Mutating a nanobody against an antibiotic biosynthesis monooxygenase

The target is an antibiotic biosynthesis monooxygenase from Alphaproteobacteria: MTVTPVNGACAYVWTYKVKPEQRAAFAEAYGPNGVWPEFFSQSPGYIRTDILADRDDPNRFSTIDYFANADARPALVAEQAEAFAAIDKRWEEATVEETFIGVFTVDSNA

The starting nanobody, numbered sequentially along its chain, is: EVQLVESGGGVVQPGGSLRLSCVASRIISKPEVVAWYRQTPGNQRDWLATIDTSGSINYADSVKGRFTVSRDNAKNTVYLQMNSLRPEDTALYYCRDFLSPYWGQGTLVTVSS

Backbone model:
């Protein structure tokens, strides 16, 4: 089910360079039906995750995680810290580079 | 760019105590979750505890009752108080914001007689 983020929603933007042998598994885990969206869906404020493949580098991806407000993701992560850490640990070695781009607010009224 | 720096490690006898500090180079956004980890040679980092912006704290079972996390927002610092230390607590200790993929250098704690 796809939900359009509304004004004030938060988007968490990441980029990754993955190991070629881990590419398919990474794309599944970080994609909209993977382990991360399943974990995030425990928050009533979770909206969705988009995964974007780099046009020019097949091993480079970006993800955008949408939450209804600024509090939803931190609250979930705090409440489920052990599970969050376990998923993060499981996938840490799939990437050669991981960059946090930032947190953005959806501005539908501009 | 936010970077967390660990300090306060050292050598302590079994049963002793040590307090680690985690200092940010700038004020972290209020919704952030800060976590402590430790790493022994040849192993991945193990999660120990978290503290959120509301001051809610969670601990791994292995340290519950012996370790305490606190924060001082005026100093932009998170602390890990370690009591009743055991040889198996010997490790390199790290702190990290869960939004950040970056690790610091860590601070070494050695528990030995």
């Amino acid at each position: 089910m796809t939900v359009t983020p509304v004004n004030g929603a938060c988007a968490y933007v990441w980029t990754y360079k993955v190991k070629p042998e881990q590419r398919a598994a990474f794309a599944e885990a970080y994609g909209p039906n993977g382990v991360w969206p399943e974990f995030f869906s425990q928050s009533p404020g979770y909206i969705r995750t988009d995964i974007l493949a780099d046009r020019d580098d097949p091993n480079r991806f970006s993800t955008i995680d949408y939450f209804a407000n600024a509090d939803a993701r931190p609250a979930l992560v705090a409440e489920q810290a052990e599970a969050f850490a376990a998923i993060d640990k499981r996938w840490e070695e799939a990437t050669v580079e991981e960059t946090f781009i930032g947190v953005f607010t959806v501005d539908s009224n501009a | 760019e936010v970077q967390l720096v660990e300090s306060g490690g050292g050598v302590v006898q079994p049963g002793g105590s040590l307090r680690l500090s985690c200092v940010a180079s700038r004020i972290i956004s209020k919704p952030e979750v800060v976590a402590w980890y430790r790493q022994t040679p040849g192993n991945q980092r193990d999660w120990l505890a978290t503290i959120d912006t509301s001051g809610s704290i969670n601990y791994a079972d292995s340290v519950k009752g012996r370790f305490t996390v606190s924060r001082d927002n005026a100093k932009n610092t998170v602390y890990l108080q370690m009591n009743s230390l055991r040889p198996e607590d010997t490790a390199l200790y790290y702190c990290r914001d869960f939004l950040s993929p970056y690790w610091g250098q860590g601070t070494l704690v050695t528990v030995s007689s």

All structures and binding effects here are predicted by computer, not measured in a lab.

What does T to I at position 50, in the nanobody's CDR2, do to the interaction? It is predicted to loosen it greatly. T50 rests against A81 on a target helix, while the mutant has no reliable bound structure. There may be too little room for the longer isoleucine.

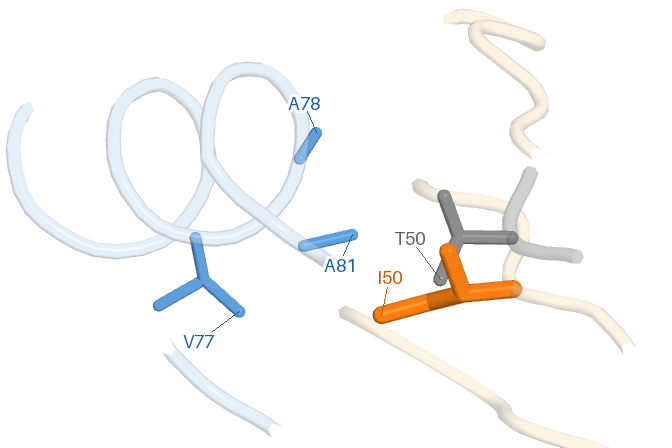
T to I at position 50 near target V77, A78 and A81, with the old side chain gray, the new one orange and target residues blue. Dashes in these pictures mark polar contacts in a single prediction; the text follows the consensus of the predictions, so the two can differ.

Would N to K at position 58, also in CDR2, make binding weaker or stronger? Stronger, the prediction says. N58 hydrogen bonds to the backbone of target A78. Lysine instead lies against E79 and A81 and forms a salt bridge with E79, so its reach and positive charge probably suit this acidic spot. This mutant becomes the template, the design that further mutations build on.

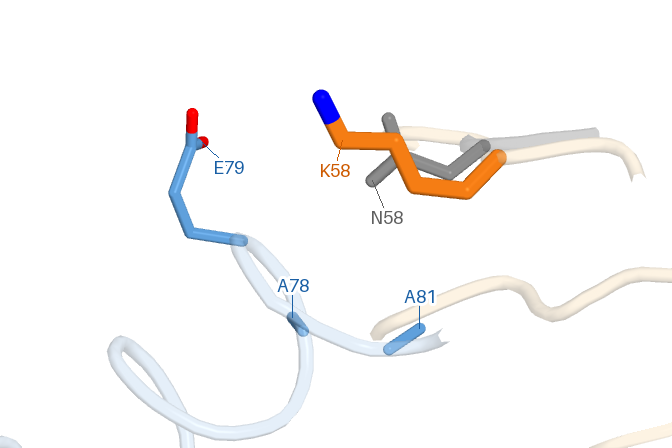
N to K at position 58, with target A78, E79 and A81.

Does P to F at position 101, in CDR3, leave less affinity than the template has? Yes, far less is predicted. Proline touches W14, E98, T99 and F100 on the target's strands, whereas phenylalanine keeps only W14 and E98. Proline's compact, rigid ring may help the loop sit there.

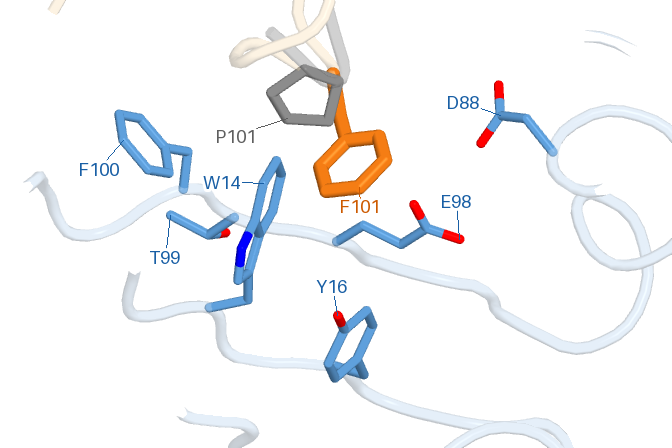
P to F at position 101, with target W14, Y16, D88, E98, T99 and F100.

How does D to W at position 52, in CDR2, affect the interaction? It weakens it sharply in the model. D52 sits against target A78, and with tryptophan no convincing complex emerges. The large rings may be hard to fit beside the helix.

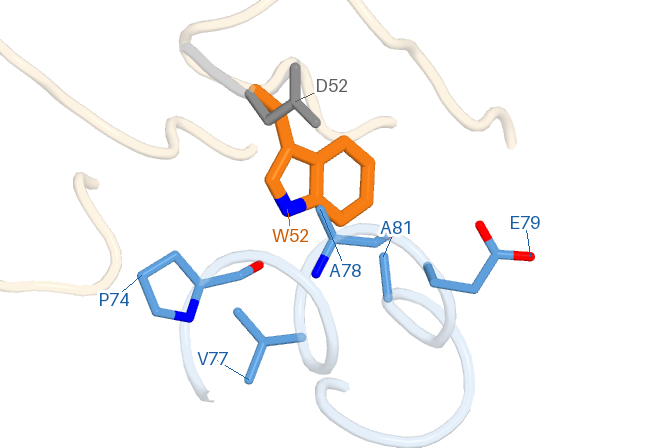
D to W at position 52, overlaid on the template's pose, with target P74, V77, A78, E79 and A81.

Would the mutant with K to Y at position 58 bind more weakly or more strongly? Much more weakly, by prediction. Its placement on the target is uncertain, but an uncharged tyrosine cannot replace lysine's salt bridge to target E79, which plausibly contributes to the loss.

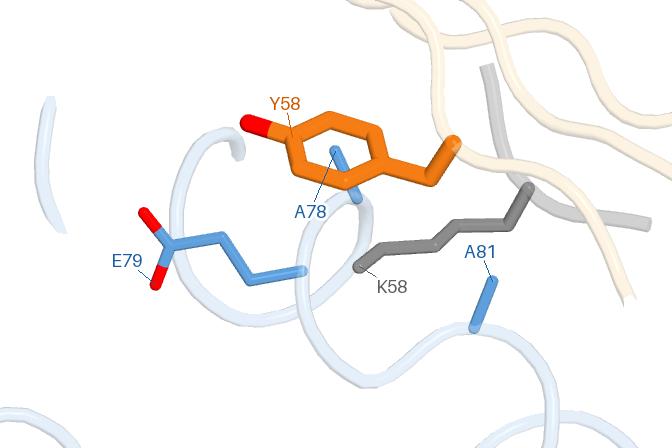
K to Y at position 58, with target A78, E79 and A81.

Does D to E at position 52 cost affinity? Yes, the computed loss is large. Glutamate keeps the negative charge and still touches target A78, so the contacts do not explain it. The position may be sensitive to even one extra carbon.

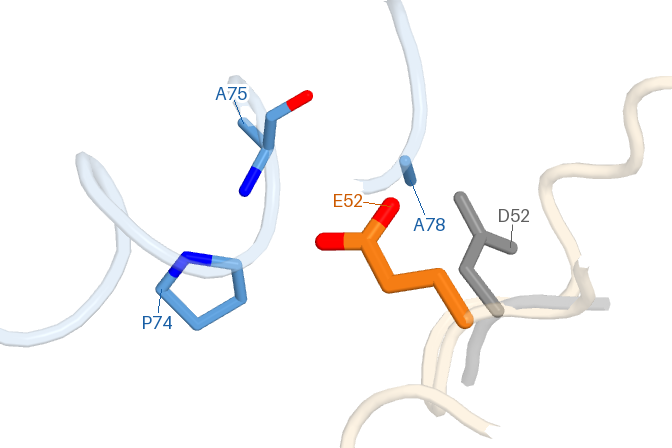
D to E at position 52, with target P74, A75 and A78.

What does L to F at position 99, in CDR3, do to binding? It is expected to loosen it. Both side chains lie against target Y12 and F100, but the neighboring nanobody residue F98 loses touch with target A81. The bigger ring may nudge the loop without finding new partners.

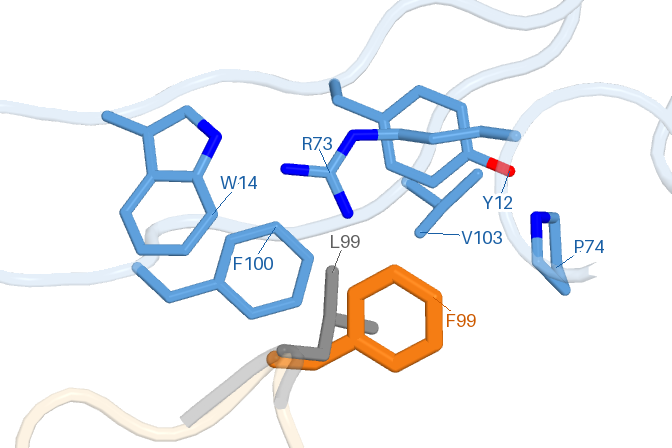
L to F at position 99, with target Y12, W14, R73, P74, F100 and V103.

Would T to I at position 50 bind weaker or stronger now that the template carries K58? Far weaker again, according to the model. Threonine touches target A81, and the isoleucine mutant once more has no dependable pose.

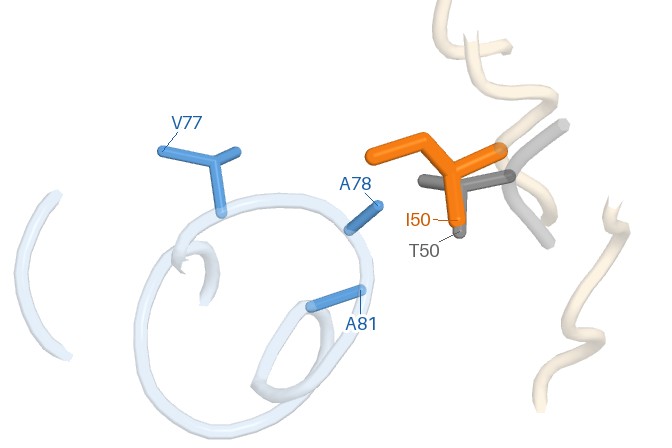
T to I at position 50 in the K58 template, with target V77, A78 and A81.

Does the mutant with Y to R at position 102, in CDR3, retain less affinity? Yes, it is predicted to retain far less. Y102 only grazes target E98, T99 and F100. Arginine could in principle pair with E98, yet the model cannot place this mutant with confidence.

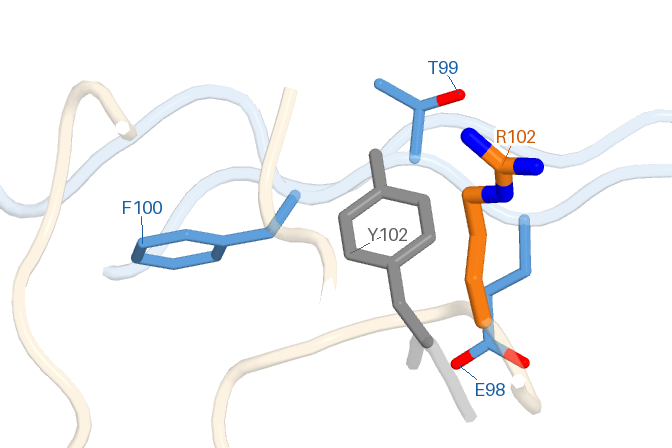
Y to R at position 102, with target E98, T99 and F100.

What happens to the interaction with Y to K at position 102? It loosens greatly in the prediction. Lysine makes no lasting target contact, and the nanobody's K58 loses target A81. The tyrosine ring seems to matter more than its light contacts suggest, perhaps by supporting the loop.

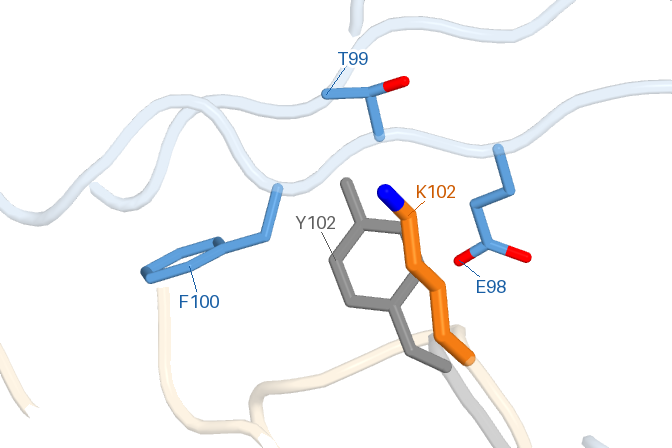
Y to K at position 102, with target E98, T99 and F100.

Would D to L at position 52 weaken binding or strengthen it? The model says it weakens it greatly. Leucine is branched like aspartate but oily, and no trustworthy pose remains to show whether it reaches target A78. Taken with tryptophan and glutamate, this suggests the site wants both shortness and polarity.

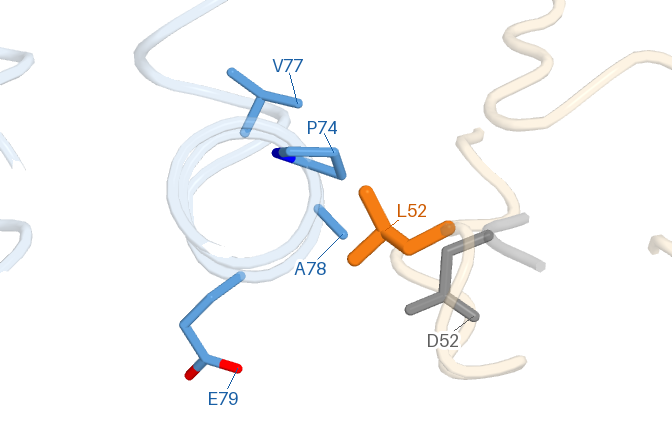
D to L at position 52, overlaid on the template's pose, with target P74, V77, A78 and E79.

Does S to T at position 100, in CDR3, leave less affinity? No, the mutant is predicted to hold more. Serine has no consistent target contact, while threonine leans on the target's F100. Its added methyl group probably gives that aromatic residue a small nonpolar partner. This becomes the template, carrying both K58 and T100.

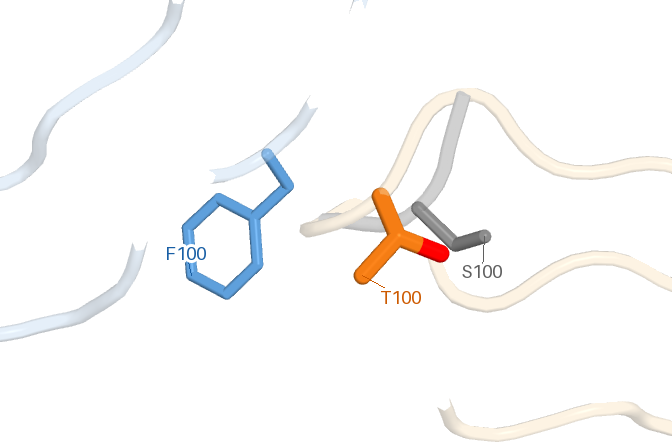
S to T at position 100, with target F100.

What does P to F at position 101 do in this template? It loosens the modelled interaction. Proline here touches only target E98. Phenylalanine adds W14, and the nanobody's F98 and L99 gain backbone hydrogen bonds to target R73 and W14, respectively. However, the nanobody's Y102, which in this template touches target F100 and hydrogen bonds to its backbone, loses both contacts. The gains apparently do not cover that loss.

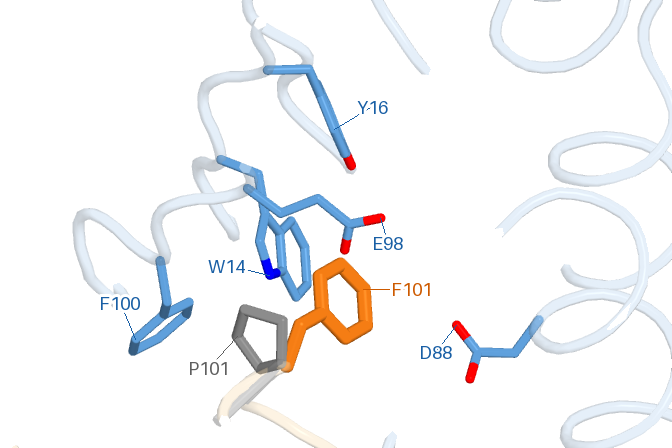
P to F at position 101 in the T100 template, with target W14, Y16, D88, E98 and F100.

Would Y to M at position 102 bind weaker or stronger? Weaker, the model suggests. Methionine keeps neither the packing nor the hydrogen bond with target F100. The nanobody's W103 gains a hydrogen bond to target E92, but its V33 loses target P74. As with arginine and lysine, a flexible chain seems a poor substitute for the ring.

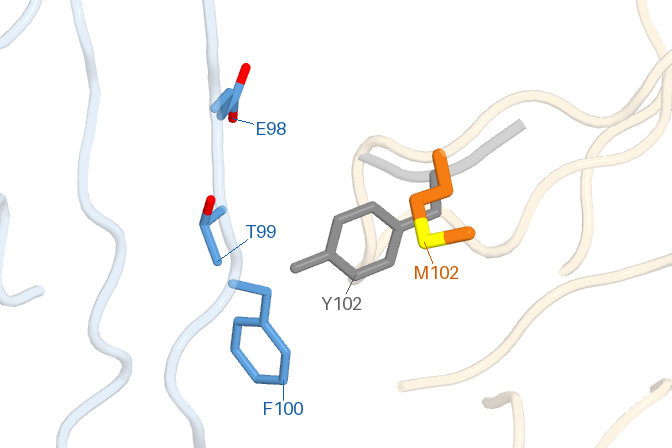
Y to M at position 102, with target E98, T99 and F100.

Does V to W at position 33, in CDR1, reduce affinity? Yes, by a large predicted margin. Valine nestles against target P74, V77 and A78, while the tryptophan mutant has no credible docked structure. Its bulk probably crowds this small hydrophobic patch.

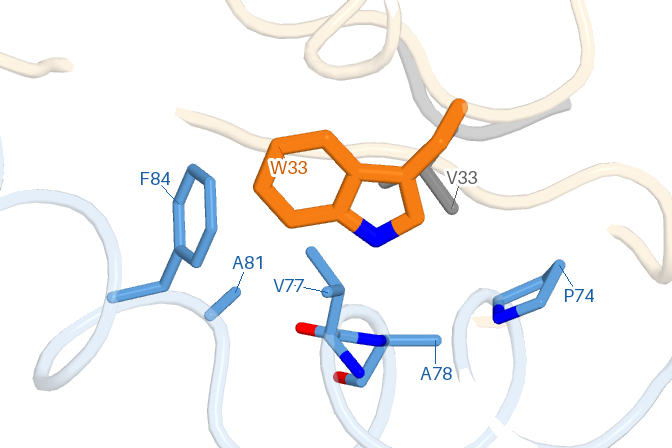
V to W at position 33, with target P74, V77, A78, A81 and F84.

What does T to V at position 50 do to the interaction? Nothing notable; it is predicted to hold. Valine touches target A81 just as threonine does, although the nanobody's E32 loses target P74 and its K58 loses A81. Valine matches threonine's size, so isoleucine's trouble probably comes from length rather than the missing hydroxyl. The template keeps threonine.

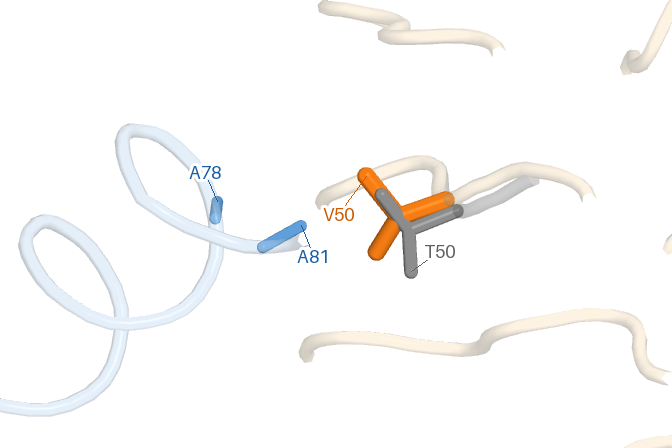
T to V at position 50, with target A78 and A81.

The best design carries two mutations, N to K at position 58 and S to T at position 100. It has a confidently modelled interface and is predicted to bind far better than the starting nanobody: EVQLVESGGGVVQPGGSLRLSCVASRIISKPEVVAWYRQTPGNQRDWLATIDTSGSIKYADSVKGRFTVSRDNAKNTVYLQMNSLRPEDTALYYCRDFLTPYWGQGTLVTVSS

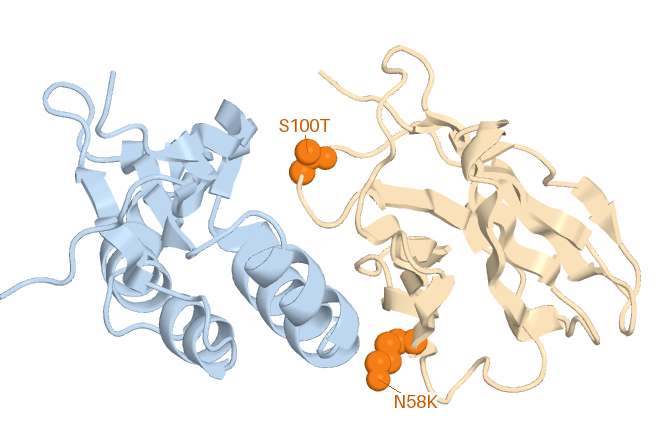
The final complex, with the target pale blue, the nanobody pale orange and the mutated side chains as orange spheres.

So what does this target want? Along its helical face, the predictions favor compact nanobody side chains: valine at 33 against P74, V77 and A78, threonine or valine at 50 against A81, and aspartate at 52 against A78. At 58 they favor a long, positive lysine that reaches target E79.

Several nanobody residues sit in the modelled interface but are never mutated, so their importance is untested. W47 covers target A81, E82 and A85, and F98 covers V77, A81 and F84. Q44 hydrogen bonds to the backbone of target K89, while R45, D46 and R96 form salt bridges with target E92, K89 and D88, respectively.

On the target's strands, the predictions favor a CDR3 with leucine at 99 against Y12, W14 and F100, threonine at 100 against F100, proline at 101 beside E98, and tyrosine at 102 hydrogen bonding to the backbone of F100. They argue against extra bulk at nanobody positions 33, 50, 99 and 101, tyrosine at 58, longer or oily replacements at 52, and flexible chains at 102.